# Minibinder edits against a DUF4325 domain-containing protein

The target is a bacterial DUF4325 domain-containing protein.

Target sequence: MEKIEISVLKHFSPTPGPRYIHEGKFSGELFRQTVLYPKVSEAIEKNIPFEVNLDKTAGYGTSFLEESFGGLIRIHKLSYDKILSLMTLISKEEDYLIDDVNEYLNDANEESKK

Starting minibinder: MSERIRRIYYRYIYEKGDRRFKDMFRVYRYGVRYFGGLSEEIQERLFDRLLDLYEEGFDFDAISNDDDILDFVRDLLEDLGV

Predicted structure:
Amino acid sequence: MEKIEISVLKHFSPTPGPRYIHEGKFSGELFRQTVLYPKVSEAIEKNIPFEVNLDKTAGYGTSFLEESFGGLIRIHKLSYDKILSLMTLISKEEDYLIDDVNEYLNDANEESKK
Amino acid sequence: MSERIRRIYYRYIYEKGDRRFKDMFRVYRYGVRYFGGLSEEIQERLFDRLLDLYEEGFDFDAISNDDDILDFVRDLLEDLGV
Repeated sequence: MEKIEISVLKHFSPTPGPRYIHEGKFSGELFRQTVLYPKVSEAIEKNIPFEVNLDKTAGYGTSFLEESFGGLIRIHKLSYDKILSLMTLISKEEDYLIDDVNEYLNDANEESKK
Repeated sequence: MSERIRRIYYRYIYEKGDRRFKDMFRVYRYGVRYFGGLSEEIQERLFDRLLDLYEEGFDFDAISNDDDILDFVRDLLEDLGV
């Protein structure tokens, strides 16, 4: 079965950085703009699953993850329901990040209703 | 990562539900990764210093880029005599 694979380590950086591009290298904004959004948009357009693998990096700050995933809804206006239906998060080393990312998506979705 | 640090990490993340702990832990992991060759003792002392700052309310998410992280960790290592 066809699926789109996204790996922060493989497709972006072993050292995820700050929230915004202007704050420094490997920001969540940059990851979203150059890797995450293009691939998630393709997955939604084709109605195929996508995976995001968070493992094997040096770790993540709150701002990086919120900007990367919350921005899919806030900035790019992607459907929360479609993202949840197609996305699988892989975070074996830090499995609590799955809950964090889902919370950021949910919060962004709730804000979009205002 | 030592067993002691692993247990503290588990306590903050899973037992307390303190999701912001990952912000401090990222600085720790970057420091250990970047300054390679730190003895286990120095890694433990670095962690303890970072944990103290976290308990005092320091916002590690505000240390936004790699250069700032490295400068921050370097200053701490100097205080530890490294």

All structures and effects on binding here are computed predictions, not measurements.

## 1. Asparagine 65 to aspartate

Binder Asn65, in a loop, hydrogen-bonds to the target's Glu23 backbone and touches its Gly24. Is an aspartate variant predicted to bind better or worse than the reference, meaning the best design so far?

Neither; about the same, so the starting design remains the reference. Asp65 keeps only the Gly24 contact, and new hydrogen bonds elsewhere may offset the loss.

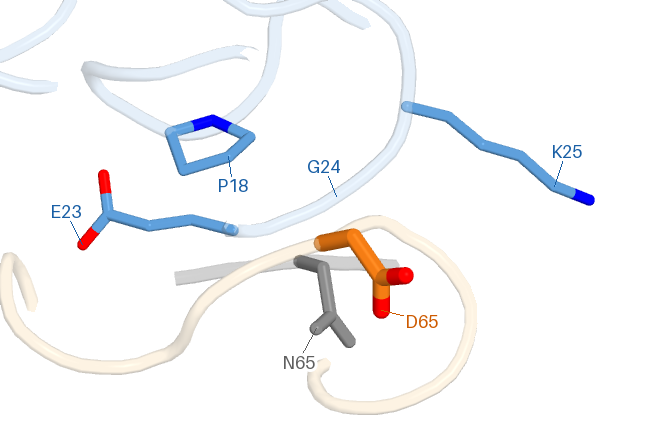
Asparagine 65 (gray) to aspartate (orange), with target Pro18, Glu23, Gly24 and Lys25 in blue. Dashes in these pictures mark polar contacts in a single prediction; a bond that most other predictions lack is treated as absent in the text.

## 2. Tyrosine 9 to lysine

Binder Tyr9, in helix 1, rests against target Tyr96. True or false: lysine here would cost some predicted binding?

False; predicted binding improves, and this design becomes the reference. Lys9 forms a salt bridge with target Glu94. Charge pairing probably helps, though contacts also shift elsewhere.

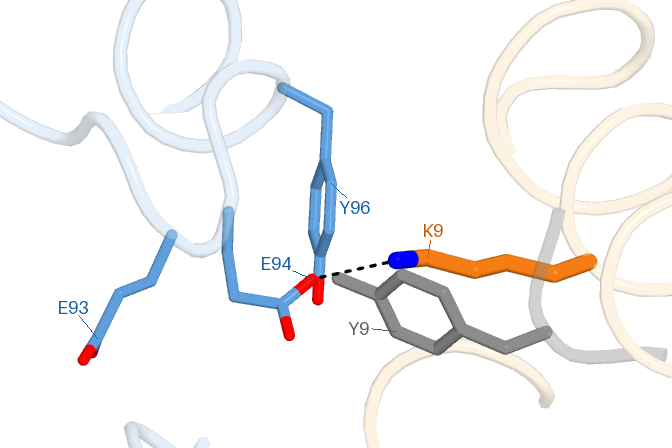
Tyrosine 9 to lysine, with target Glu93, Glu94 and Tyr96.

## 3. Tyrosine 30 to asparagine

Binder Tyr30, in helix 2, lies against target Ala58. Does an edit to asparagine damage predicted binding?

It does, severely. The model cannot place this binder reliably, so its contacts are unknown. A short polar amide may be a poor substitute for the ring's broad surface.

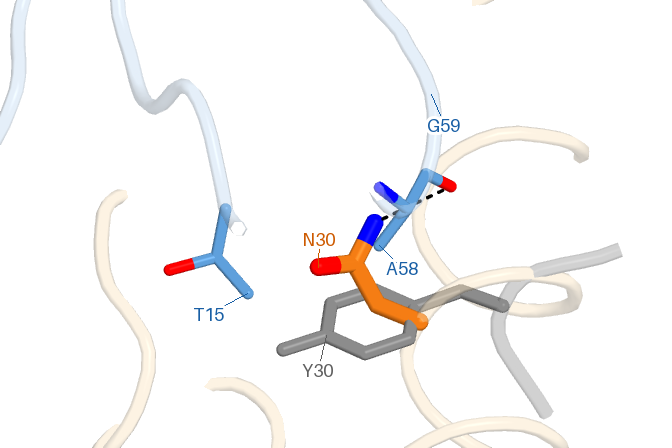
Tyrosine 30 to asparagine, with target Thr15, Ala58 and Gly59.

## 4. Glycine 17 to arginine

Binder Gly17 sits in a loop and has no consistent contact with the target. Is arginine here harmful or helpful?

Very helpful, according to the prediction, and the edit joins the reference. Arg17 forms salt bridges with target Asp100 and Glu103. Its long, positive side chain appears to reach an acidic helix face that glycine cannot.

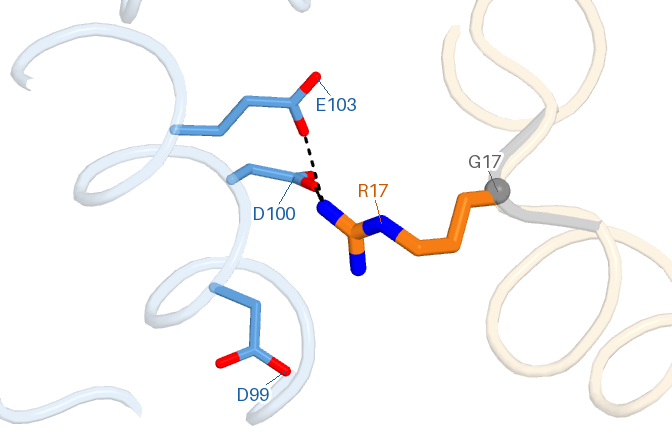
Glycine 17 to arginine, with target Asp99, Asp100 and Glu103.

## 5. Serine 64 to alanine

Binder Ser64, in helix 4, touches target Pro18. Is the alanine variant expected to bind worse?

Yes, the prediction is worse. Ala64 still touches Pro18, so the contacts do not explain why removing the hydroxyl matters.

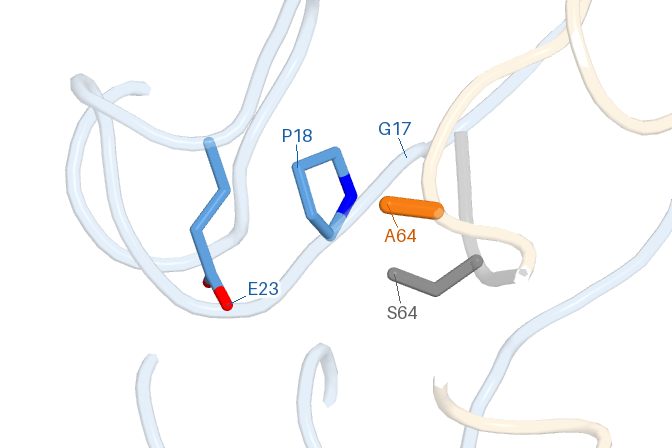
Serine 64 to alanine, with target Gly17, Pro18 and Glu23.

## 6. Lysine 22 to histidine

Binder Lys22, in helix 2, fits against target Thr62, Tyr96 and Asp100, forming a salt bridge with the aspartate. What is the net effect of an edit to histidine?

A large net loss in predicted binding. His22 still touches Thr62 and Tyr96, and hydrogen-bonds to Asp100 and the target's Tyr60 backbone. Histidine is mostly uncharged, however, and these bonds probably cannot replace the salt bridge.

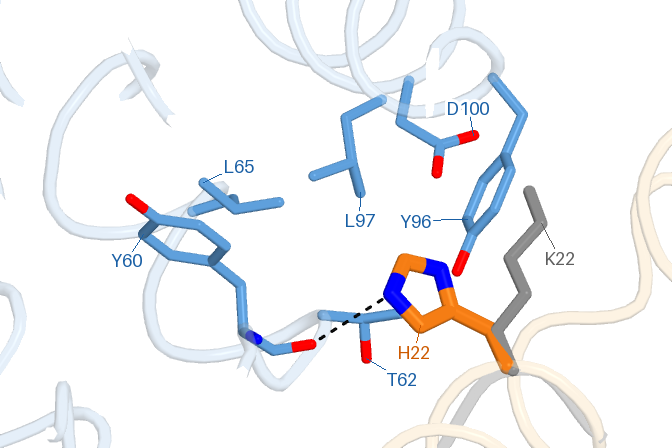
Lysine 22 to histidine, with target Tyr60, Thr62, Tyr96 and Asp100.

## 7. Isoleucine 13 to proline

Binder Ile13, in helix 1, leans on target Tyr96. Would a proline variant be predicted to bind better or worse than the reference?

Far worse, with no dependable model of the complex. Proline lacks a backbone amide hydrogen and may distort the helix, besides changing the fit against Tyr96.

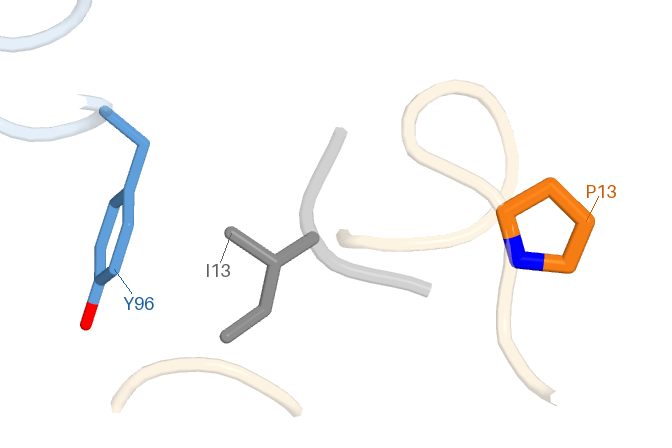
Isoleucine 13 to proline, with target Tyr96.

## 8. Isoleucine 13 to leucine

This design replaces binder Ile13, which contacts target Tyr96, with its isomer leucine. True or false: the edit would cost some predicted binding?

True; much of the predicted binding is lost, and the binder's placement becomes uncertain. Leucine has the same size but branches farther from the backbone, which suggests that shape matters here.

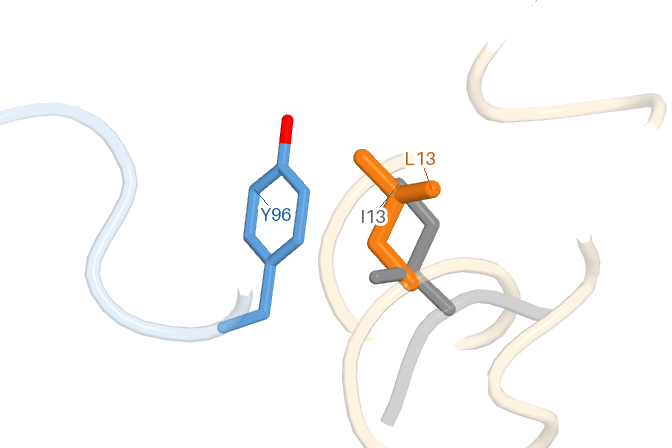
Isoleucine 13 to leucine, with target Tyr96.

## 9. Tyrosine 30 to leucine

In the current reference, binder Tyr30 touches target Thr15 and Ala58. Does leucine here damage predicted binding?

It does; predicted binding suffers greatly. Leu30 reaches Ala58 but loses Thr15. It is hydrophobic, but seemingly lacks the ring's ability to span both residues.

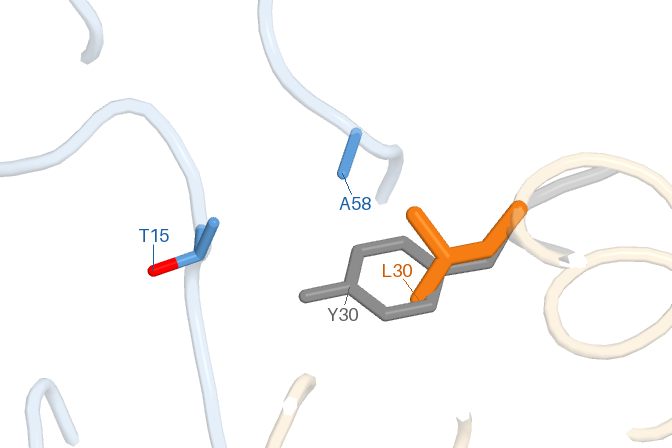
Tyrosine 30 to leucine, with target Thr15 and Ala58.

## 10. Tyrosine 30 to glutamate

Glutamate now takes the place of binder Tyr30, the partner of target Thr15 and Ala58. Is this edit harmful or helpful?

Very harmful, the prediction suggests, and no trustworthy bound arrangement emerges. The carboxylate may suit this surface poorly, but the missing ring is the likelier cause, since asparagine and leucine also fare badly.

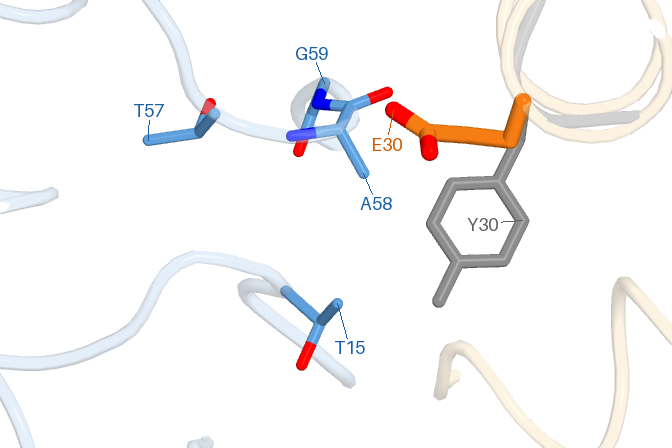
Tyrosine 30 to glutamate, with target Thr15, Thr57, Ala58 and Gly59.

## 11. Isoleucine 13 to phenylalanine

Binder Ile13, beside target Tyr96, becomes phenylalanine. Is this variant expected to bind worse?

Yes, far worse in the model, which cannot position it with confidence. Aromatic rings can stack, but this one may not fit. Together with proline and leucine, it points to a need for isoleucine's particular shape.

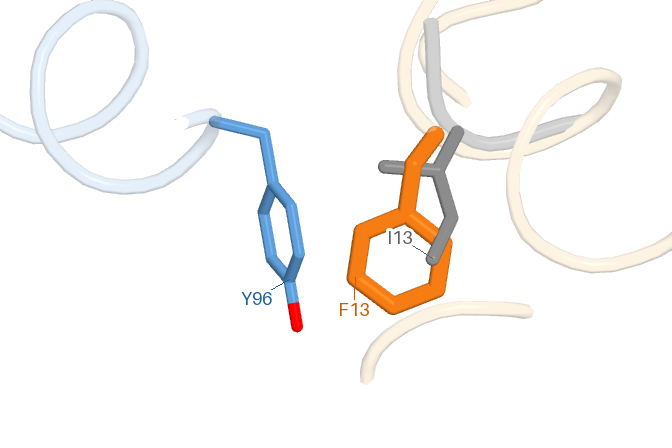
Isoleucine 13 to phenylalanine, with target Tyr96.

## 12. Arginine 26 to histidine

Binder Arg26, in helix 2, hydrogen-bonds to the target's Pro16 backbone and lies along its Gly59 and Tyr60. What is the net effect of histidine here?

A net gain in predicted binding, making this design the reference. His26 lies against target Gly59, Tyr60 and Gly61 and hydrogen-bonds to the Tyr60 backbone. Glycines leave the main chain exposed, which probably suits a compact, flat, polar ring.

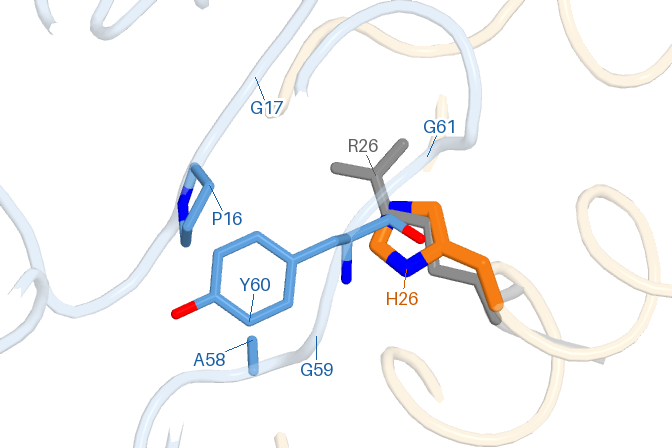
Arginine 26 to histidine, with target Pro16, Gly59, Tyr60 and Gly61.

## 13. Arginine 19 to histidine

Binder Arg19, in helix 2, hydrogen-bonds to target Thr62 and Ser63 while sitting near the like charge of the target's own Arg19. Would a histidine variant be predicted to bind better or worse?

Worse than the reference. His19 touches Thr62 but makes neither hydrogen bond. That loss apparently outweighs any relief from charge repulsion.

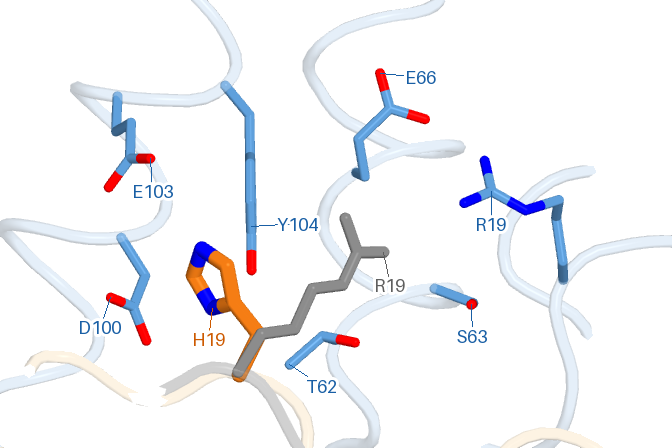
Arginine 19 to histidine, with target Arg19, Thr62 and Ser63.

## 14. Lysine 22 to arginine

Binder Lys22 pairs with target Asp100 and touches target Thr62 and Tyr96. True or false: arginine here would cost some predicted binding?

True, and the predicted loss is large, leaving no reliable contacts to inspect. Arginine keeps the positive charge, so its bulkier tip may be the problem. Given the histidine result, the site seems to need both charge and a slender chain.

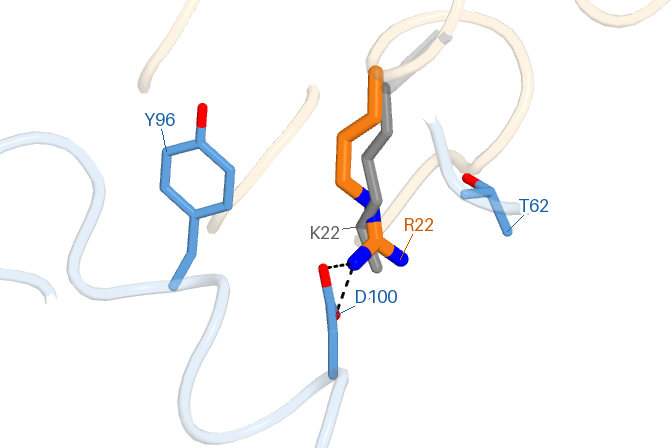
Lysine 22 to arginine, with target Thr62, Tyr96 and Asp100.

## 15. Lysine 9 to arginine

Binder Lys9 forms a salt bridge with target Glu94 and now also touches target Tyr96. Does an edit to arginine damage predicted binding?

It does; predicted binding weakens. Arg9 only grazes target Glu93 and Tyr96, and the salt bridge is gone. Arginine's geometry probably puts the charge in a less useful place.

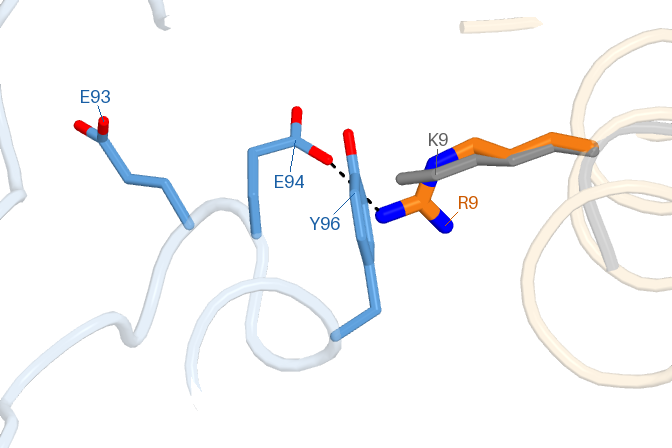
Lysine 9 to arginine, with target Glu93, Glu94 and Tyr96.

## 16. Aspartate 61 to leucine

Binder Asp61, in helix 4, hydrogen-bonds to target Ser63. Is leucine here harmful or helpful?

Very harmful, by the prediction. Leu61 merely brushes target Thr62 and Ser63, and binder Arg19 also loses its bond to Ser63. A nonpolar side chain likely breaks up a small polar network.

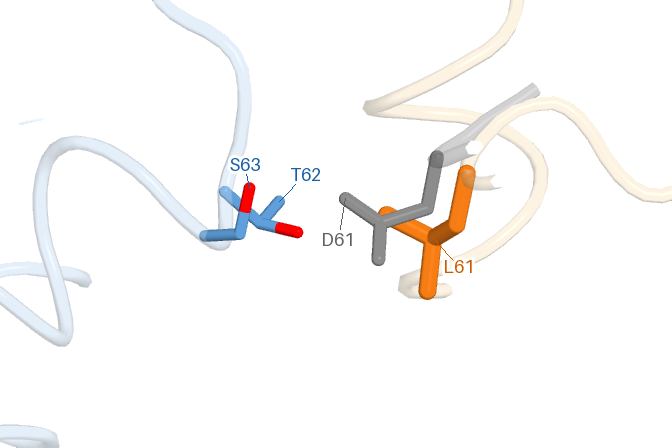
Aspartate 61 to leucine, with target Thr62 and Ser63.

## What this target wants from a binder

Design 12 is the best overall, with far better predicted binding than the start. It carries tyrosine 9 to lysine, glycine 17 to arginine and arginine 26 to histidine.

Final sequence: MSERIRRIKYRYIYEKRDRRFKDMFHVYRYGVRYFGGLSEEIQERLFDRLLDLYEEGFDFDAISNDDDILDFVRDLLEDLGV

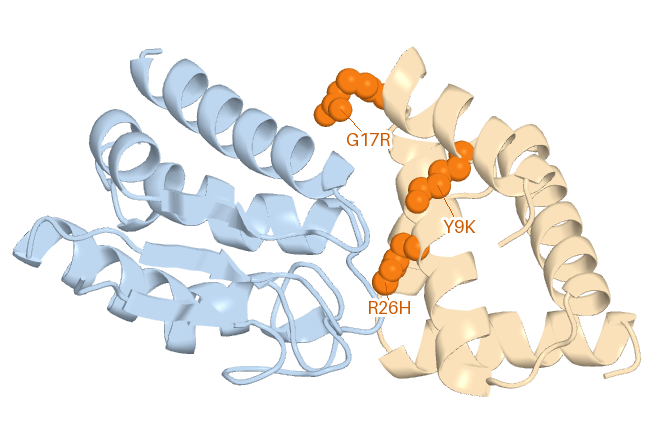
The final complex, with the target pale blue, the binder pale orange and the side chains that differ from the start as orange spheres.

The predictions favor well-placed positive charges facing the target's acidic residues: binder Lys9 at target Glu94, Arg17 at Asp100 and Glu103, and Lys22 at Asp100. They also favor specific shapes, with binder Ile13 against target Tyr96, the Tyr30 ring across target Thr15 and Ala58, and compact His26 along the target's Gly59 to Gly61 loop. Around target Thr62 and Ser63, they prefer hydrogen-bonding side chains such as binder Arg19 and Asp61. Binder Tyr14, Asp23, Arg29 and Arg33 also make polar contacts, but no design tests them.

On the binder, the predictions argue against removing the ring at 30, putting histidine at 19 or 22, or making 61 or 64 nonpolar. Position 65 tolerates aspartate, but conservative edits are not automatically safe: leucine at 13 and arginine at 9 or 22 all lower predicted binding.